# Reading a minibinder interface, substitution by substitution

The target is a Panacea domain-containing protein from Microbacterium. Its binding site runs across several helices, a long connecting loop and the C-terminal tail.

Target sequence: MTDASVLDVAGYVKRAADVGHGDAMRLQKLLYYVQAWHLAWTGRPAFDGPFEAWPKGPVNREVYRVNRYVHQFPAVELPDELREVVDSVIEHYGSRDAQELVELTHRDEPWLEARNGLGTDEPSQQQLRPGTMLDFYTSKAISGSDAPQRVAHVHRSDRADVAAAGARVKEQWREGLALLASR

The starting minibinder has 93 residues: MKYRLELLYLKKQNEEIKKFLRRFFRLLRREILTIEEEANALKRYLRSLGYTDFLVEPVTPSPKSPYAVLFVTVYDPKEDEIFSGIIIGKKKR

Predicted structure:
């Protein structure tokens, strides 16, 4: 269960990333990356509802419908942890235009997997798998290739404490290290 | 240069960090990396997750040892605790 709807997140993204009324593709791609990185960072989706492998990249159908027929999204506050994920995604992707974001998603395994060999322009409603999204974007975080950095939740920092704890663990394992070295 | 890494010891159990480490080991391409490169990859992963206070220290017990060790120490601000762990790798044959 998620704390916010995809429409709540869409409304926030439009405001925070200054997404124009006619820039539906950019909205969709930013929402996709919110879900992708929320999965990678927390193991859970940011919102319910799948993305489908449309020709111009992943699309959430509910957002598509509301954008097309209603033209307005809720103007509500997001829970702090979700808002911080969204802000981190916008910091990384938000300066790119719709075409750049589409091209990024076209190179990413979750969309390619769902396309399953279809030509770029062929329509499809095949859903991207959240498990593939989790694994792929986690791998990008590990490699450091074009990966956003999550806004830190750290409220206290004392490098002396961490260093001291590390030294204690190394001392605790001194005999084990010597044994490994002797063999 | 290639190691099979396994999580050997956790000083304190932190289920969230434990999940992240297990995911890291599952997705890391071990056959290519030295222990120092693996340590750097773990540092990048921790930073991506939002951790800012941590140490990842690779240790080779001796120049000829088939083993390498990563000492991992992470401050978890959510729980206000320091997580400590030891990861041991042995060269693949």
């Amino acid at each position: 269960m998620t704390d916010a709807s995809v429409l709540d997140v869409a409304g926030y993204v439009k405001r925070a990333a200054d997404v124009g009324h006619g820039d539906a593709m950019r909205l969709q791609k930013l929402l996709y990356y919110v879900q992708a990185w929320h999965l990678a960072w927390t193991g859970r989706p940011a919102f319910d509802g799948p993305f489908e492998a449309w020709p111009k990249g992943p699309v959430n159908r509910e957002v598509y419908r509301v954008n097309r027929y209603v033209h307005q999204f809720p103007a509500v506050e997001l829970p702090d942890e979700l808002r911080e994920v969204v802000d981190s995604v916008i910091e990384h992707y938000g300066s790119r235009d719709a075409q750049e974001l589409v091209e990024l998603t076209h190179r990413d395994e979750p969309w390619l997997e769902a396309r399953n060999g279809l030509g770029t322009d062929e329509p499809s409603q095949q859903q991207l798998r959240p498990g593939t999204m989790l694994d792929f974007y986690t791998s990008k975080a590990i490699s450091g290739s074009d990966a956003p950095q999550r806004v830190a939740h750290v409220h206290r920092s004392d490098r002396a404490d961490v260093a001291a704890a590390g030294a204690r663990v190394k001392e605790q394992w001194r005999e084990g290290l010597a044994l490994l070295a002797s063999r | 240069m290639k190691y099979r890494l396994e999580l050997l010891y956790l000083k304190k159990q932190n289920e969230e960090i434990k999940k992240f480490l297990r995911r890291f080991f599952r997705l890391l391409r071990r056959e290519i990396l030295t222990i120092e490169e693996e340590a750097n990859a773990l540092k990048r992963y921790l930073r991506s997750l939002g951790y800012t206070d941590f140490l990842v220290e690779p240790v080779t017990p001796s120049p000829k040892s088939p083993y390498a060790v990563l000492f991992v120490t992470v401050y978890d601000p959510k729980e206000d605790e320091i997580f400590s762990g030891i990861i041991i790798g042995k060269k693949k044959r």

All structures and binding effects here are computed estimates that only experiments could confirm. Each design is compared with the template, meaning the best design so far. Substitutions are always in the binder.

## 1. Ser48Asp/Pro77Met

Problem: Ser48, in binder helix 2, rests on target Ala141 and hydrogen bonds through its backbone to target Trp41. Loop residue Pro77 grazes target His155. Should we expect Ser48Asp/Pro77Met to leave predicted binding intact, or change it?

Solution: Change it, much for the worse. No reliable bound arrangement emerges. A negative charge may be costly beside Trp41 and Ala141, but the two substitutions cannot be separated.

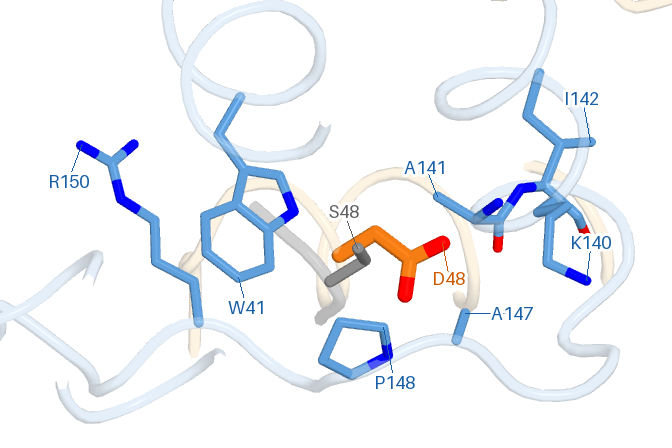
Ser48Asp on the template's pose near target Trp41 and Ala141, with the old side chain gray, the new one orange and target residues blue. The close-ups each come from a single predicted structure, whose polar contacts are dashed; the discussion ignores those that don't recur across predictions.

## 2. Arg23Trp

Problem: Arg23, in binder helix 1, lies against target Leu134 and Thr138. Suppose someone swaps in Arg23Trp. Is that an upgrade for predicted binding?

Solution: No, a steep downgrade, and the binder's placement becomes uncertain. A rigid indole may not fit where arginine's flexible chain does.

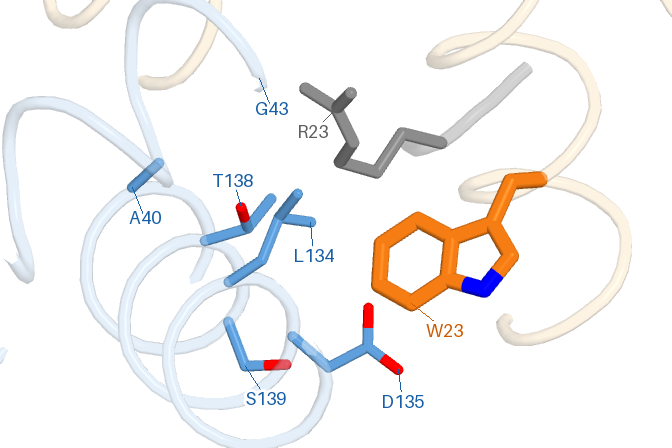
Arg23Trp on the template's pose, near target Leu134 and Thr138.

## 3. Tyr45Asn

Problem: Tyr45, in binder helix 2, covers target Thr138 and Ile142. Is the computed effect of Tyr45Asn on affinity positive, negative, or null?

Solution: Strongly negative, with no convincing complex. Small, polar asparagine probably cannot replace the ring's broad nonpolar surface.

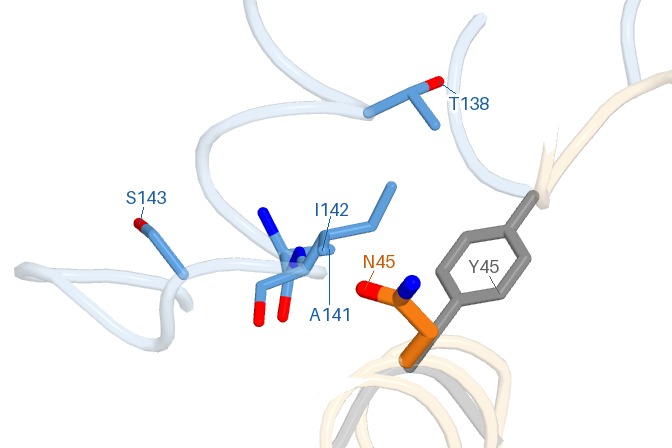
Tyr45Asn on the template's pose, near target Thr138 and Ile142.

## 4. Leu27Lys

Problem: Leu27, in binder helix 1, touches target Asp135 and Thr138. Does Leu27Lys bring stronger predicted binding than the template's?

Solution: No, predicted binding weakens sharply, leaving no dependable pose. Lysine could in principle pair with Asp135, but losing leucine's packing and partly burying a charge likely cost more.

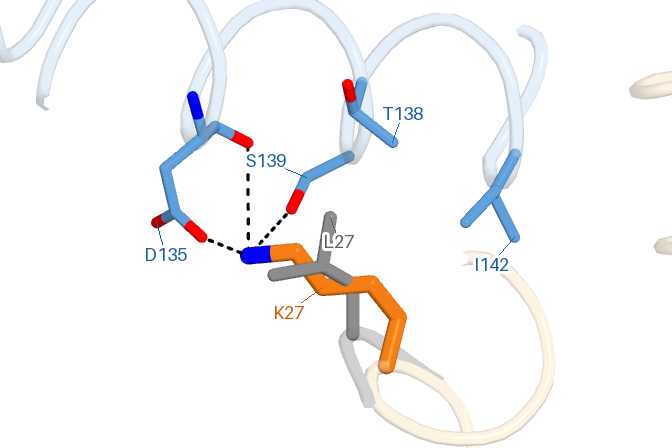
Leu27Lys beside target Asp135, Thr138 and Ile142.

## 5. Tyr9Glu

Problem: Tyr9, in binder strand 1, leans on target Trp173. Claim: Tyr9Glu is a better predicted binder than the template. Agree or disagree?

Solution: Disagree; it's about equal, so the starting design stays. Glu9 makes no lasting contact. Elsewhere, binder Phe20 meets target Trp41, binder Tyr45 reaches target Ala141, and binder Thr52 trades target Val154 for a hydrogen bond to His155. The ring at position 9 appears dispensable.

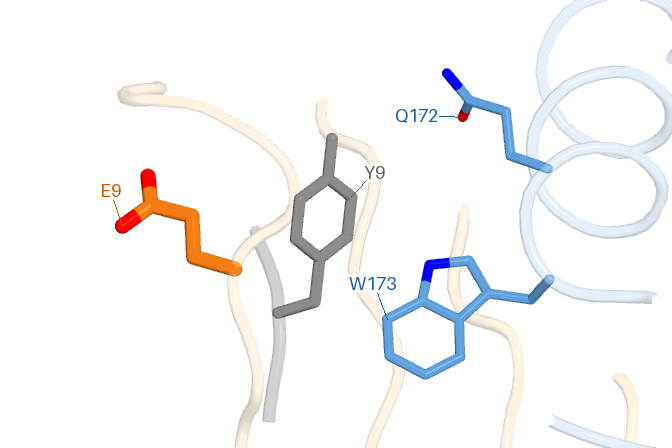
Tyr9Glu beside target Gln172 and Trp173.

## 6. Pro66Glu

Problem: Pro66 sits in a binder loop without a regular target partner. Should we expect Pro66Glu to leave modelled binding intact, or change it?

Solution: Change it, for the better, and Pro66Glu joins the template. Glu66 forms a backbone-to-backbone hydrogen bond with target Arg183. Replacing proline frees the backbone and supplies an amide hydrogen, while glutamate brings negative charge near an arginine. Either could help.

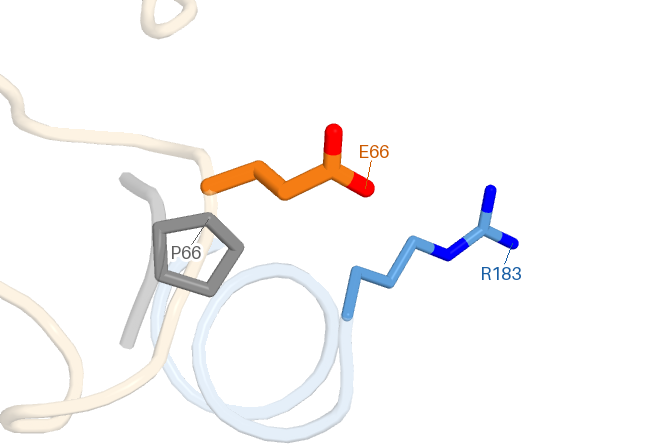
Pro66Glu beside target Arg183.

## 7. Thr52Val

Problem: In this template, binder loop residue Thr52 has no persistent target contact. Would swapping in Thr52Val upgrade predicted binding?

Solution: No, more of a wash, so threonine stays. Val52 settles against target Val154, but this small hydrophobic contact apparently adds little.

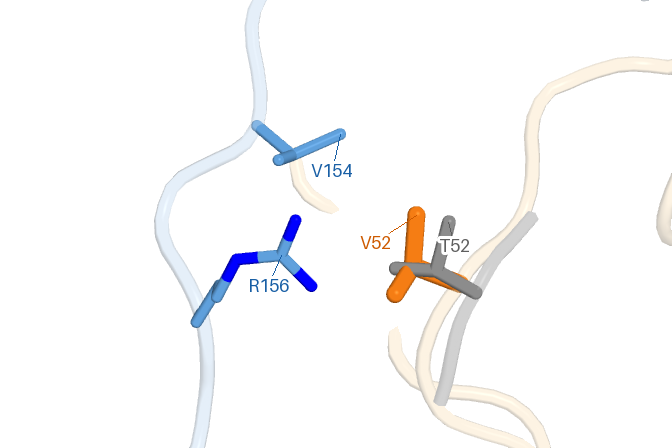
Thr52Val beside target Val154 and Arg156.

## 8. Glu66Asp

Problem: Binder loop residue Glu66 shares a backbone hydrogen bond with target Arg183. Is the predicted effect of Glu66Asp on affinity positive, negative, or null?

Solution: Essentially null, and glutamate stays. Asp66 only brushes Arg183. The earlier gain may therefore owe less to that hydrogen bond than to losing proline or adding negative charge.

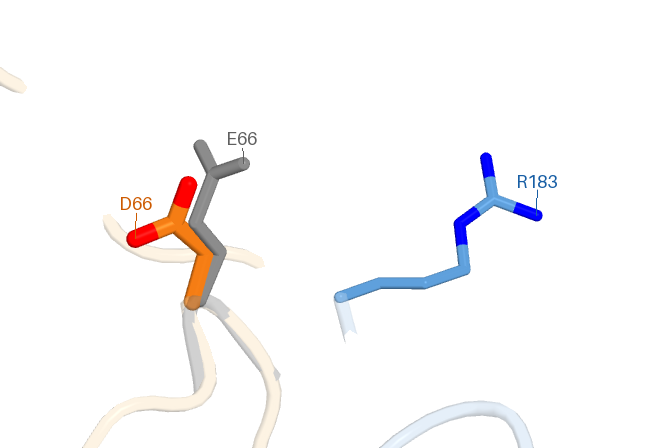
Glu66Asp beside target Arg183.

## 9. Phe24Asn/Arg26Gln

Problem: In binder helix 1, Phe24 presses on target Ile142, and Arg26 forms a salt bridge with target Asp135. Does Phe24Asn/Arg26Gln strengthen computed binding?

Solution: No, computed binding weakens greatly, and the binder cannot be placed with confidence. The pair removes both a hydrophobic ring and a positive charge, so either loss, or both, could be responsible.

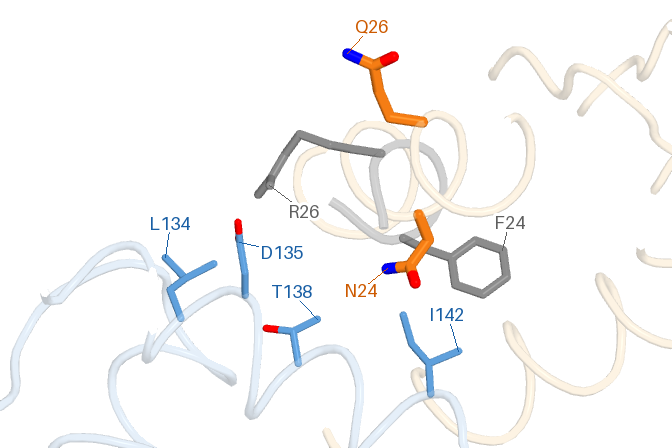
Phe24Asn/Arg26Gln on the template's pose, near target Asp135 and Ile142.

## 10. Glu38Tyr/Ile86Val

Problem: Glu38, in binder helix 2, has no stable target contact. Ile86, in strand 4, touches target Val169 and Trp173. Claim: Glu38Tyr/Ile86Val beats the template in predicted binding. Agree or disagree?

Solution: Agree, it is predicted to bind better, and both substitutions carry forward. Tyr38 also lacks a target partner, while Val86 keeps only Trp173. Binder Ile88 gains contact with Trp173 as binder Leu8 loses it, and binder Leu28 meets target Ile142. Subtle repacking may explain the gain, but neither substitution can be credited alone.

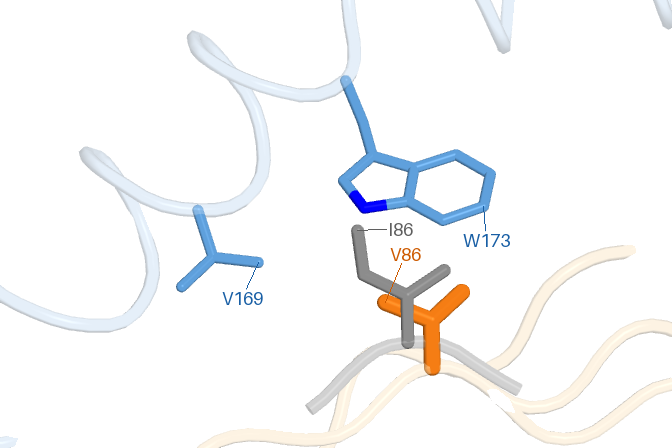
Ile86Val beside target Val169 and Trp173.

## 11. Glu16Arg/Arg44Tyr

Problem: Glu16, in binder helix 1, makes no sustained target contact. Arg44, in helix 2, rests on target Ser143 and hydrogen bonds to the backbone of target Ile142 and Ser143. Should we expect Glu16Arg/Arg44Tyr to leave predicted binding intact, or change it?

Solution: Change it, greatly for the worse. Arg16 finds no partner, while Tyr44 contacts target Ala40, Trp41 and Ala141 and hydrogen bonds to Trp41. The binder shifts, its Asp53 leaving target Val162 for Ser157. Losing arginine's hold on the target backbone is a plausible cause, though the charge reversal at 16 may contribute.

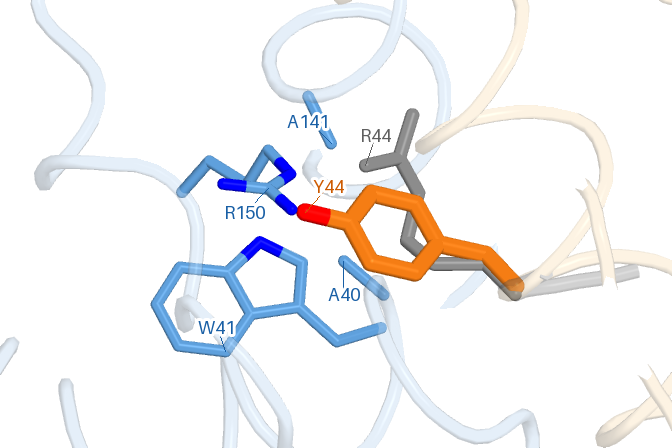
Arg44Tyr near target Ala40, Trp41 and Ala141, with the old binder laid onto the new pose.

## 12. Val69Ile

Problem: Val69, in binder strand 3, sits against target Leu177. Suppose we swap in Val69Ile. Is that an upgrade for modelled binding?

Solution: No, a wash, and valine stays. Ile69 reaches target Leu180 as well as Leu177, but either branched side chain seems sufficient for this patch.

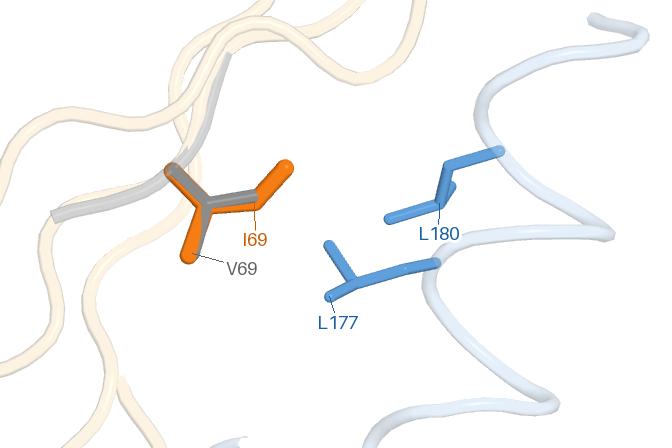
Val69Ile beside target Leu177 and Leu180.

## 13. Ala41Val/Phe54Met

Problem: Ala41, in binder helix 2, just reaches target Ile142, and Phe54, in strand 2, skims target Val162. Is the computed effect of Ala41Val/Phe54Met on affinity positive, negative, or null?

Solution: Negative. Binder Val41 and Leu27 now press on Ile142, Met54 still skims Val162, and binder Tyr45 replaces Ser48 against target Ala141. These contacts do not explain the decline, though either substitution might disturb the binder's own packing.

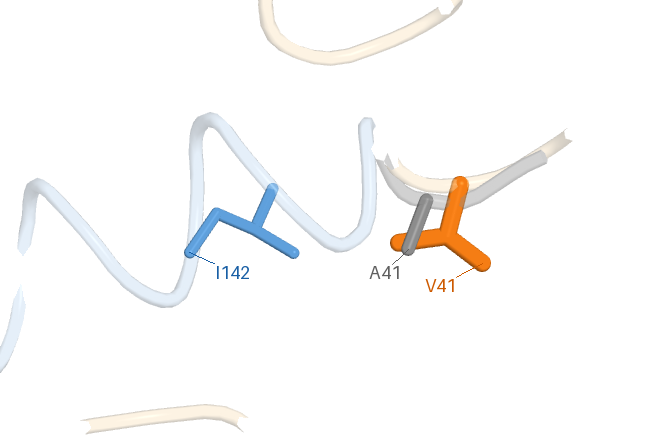
Ala41Val beside target Ile142.

## 14. Glu57Met

Problem: Glu57, in binder strand 2, lies along target Lys170 and forms a salt bridge with it. Does Glu57Met bring stronger predicted binding?

Solution: No; predicted binding roughly matches the template, which stays. Met57 touches target Gly166 and Lys170, so nonpolar packing may offset the lost charge pair.

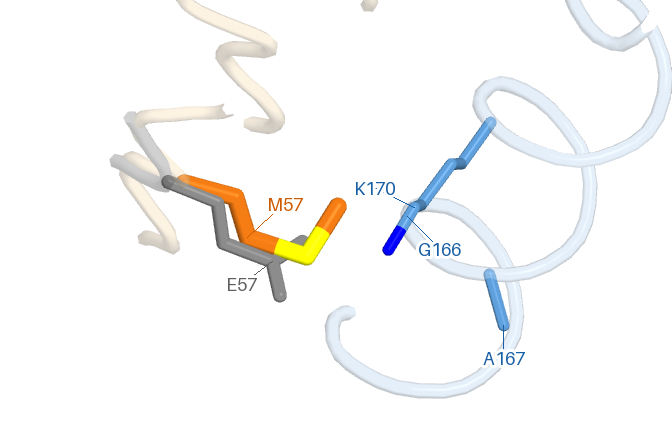
Glu57Met beside target Gly166 and Lys170.

## 15. Ser48Asn

Problem: Ser48, in binder helix 2, now touches target Ala141 and shares a backbone hydrogen bond with target Arg150. Claim: Ser48Asn is a better predicted binder than the template. Agree or disagree?

Solution: Agree, computed binding improves, and this becomes the template. Asn48 keeps both contacts and adds hydrogen bonds to target Trp41, the backbone of Pro148 and, through its own backbone, Gln149. Binder Arg47 also bonds to Gln149 through its backbone.

This network probably anchors the helix to the target's loop. Asparagine's side chain can donate hydrogen bonds whereas aspartate's cannot, which may explain the contrast with design 1, although Pro77Met clouds that comparison.

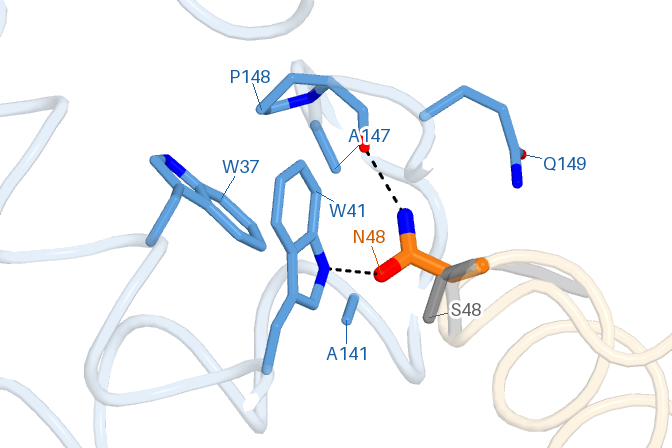
Ser48Asn beside target Trp41, Ala141, Pro148 and Gln149.

## 16. Phe20Tyr

Problem: Phe20, in binder helix 1, rests on target Trp41. Should we expect Phe20Tyr to leave predicted binding intact, or change it?

Solution: Leave it intact, so phenylalanine stays. Tyr20 hydrogen bonds to target Arg150 and the backbone of Trp41. Trading ring packing for polar bonds, which compete with water, seems to come out even.

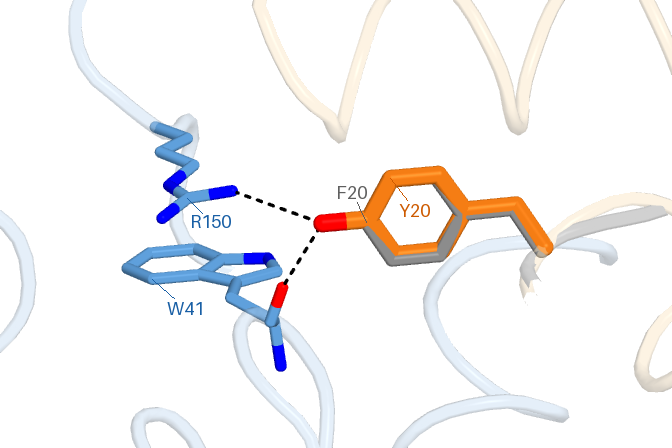
Phe20Tyr beside target Trp41 and Arg150.

## What this target wants

The best design is number 15, carrying Glu38Tyr/Ser48Asn/Pro66Glu/Ile86Val. It is predicted to bind far better than the start, with a confidently modelled interface.

Final sequence: MKYRLELLYLKKQNEEIKKFLRRFFRLLRREILTIEEYANALKRYLRNLGYTDFLVEPVTPSPKSEYAVLFVTVYDPKEDEIFSGVIIGKKKR

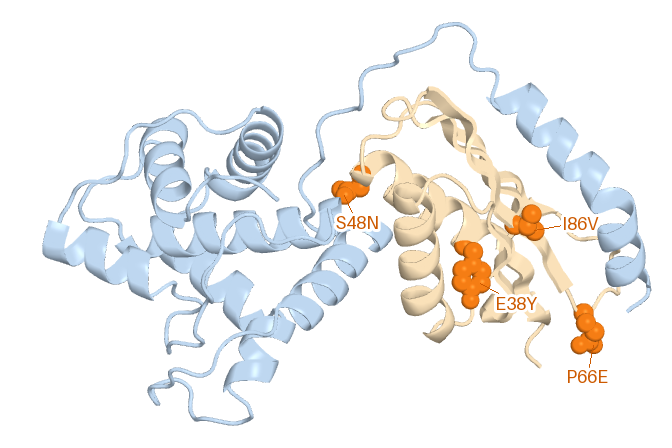
The final complex, with the target pale blue, the binder pale orange and side chains that differ from the start as orange spheres.

The predictions favor preserving the binder helices around target Thr138 and Ile142: flexible Arg23, hydrophobic Leu27 and aromatic Tyr45. Paired substitutions suggest also keeping Phe24's ring, Arg26's salt bridge and Arg44's hydrogen bonds. They favor a neutral amide at binder position 48, an acidic residue over proline at 66, and Tyr38 together with Val86.

The binder strands along target Val162 to Leu180 appear more forgiving. Position 69 accepts valine or isoleucine, 57 accepts glutamate or methionine, and 9 needs no ring. Binder Phe71 packs broadly here but is untested.

The predictions argue against a bulky ring at binder position 23, lysine at 27 and a small polar residue at 45, and less certainly against aspartate at 48 or tyrosine at 44.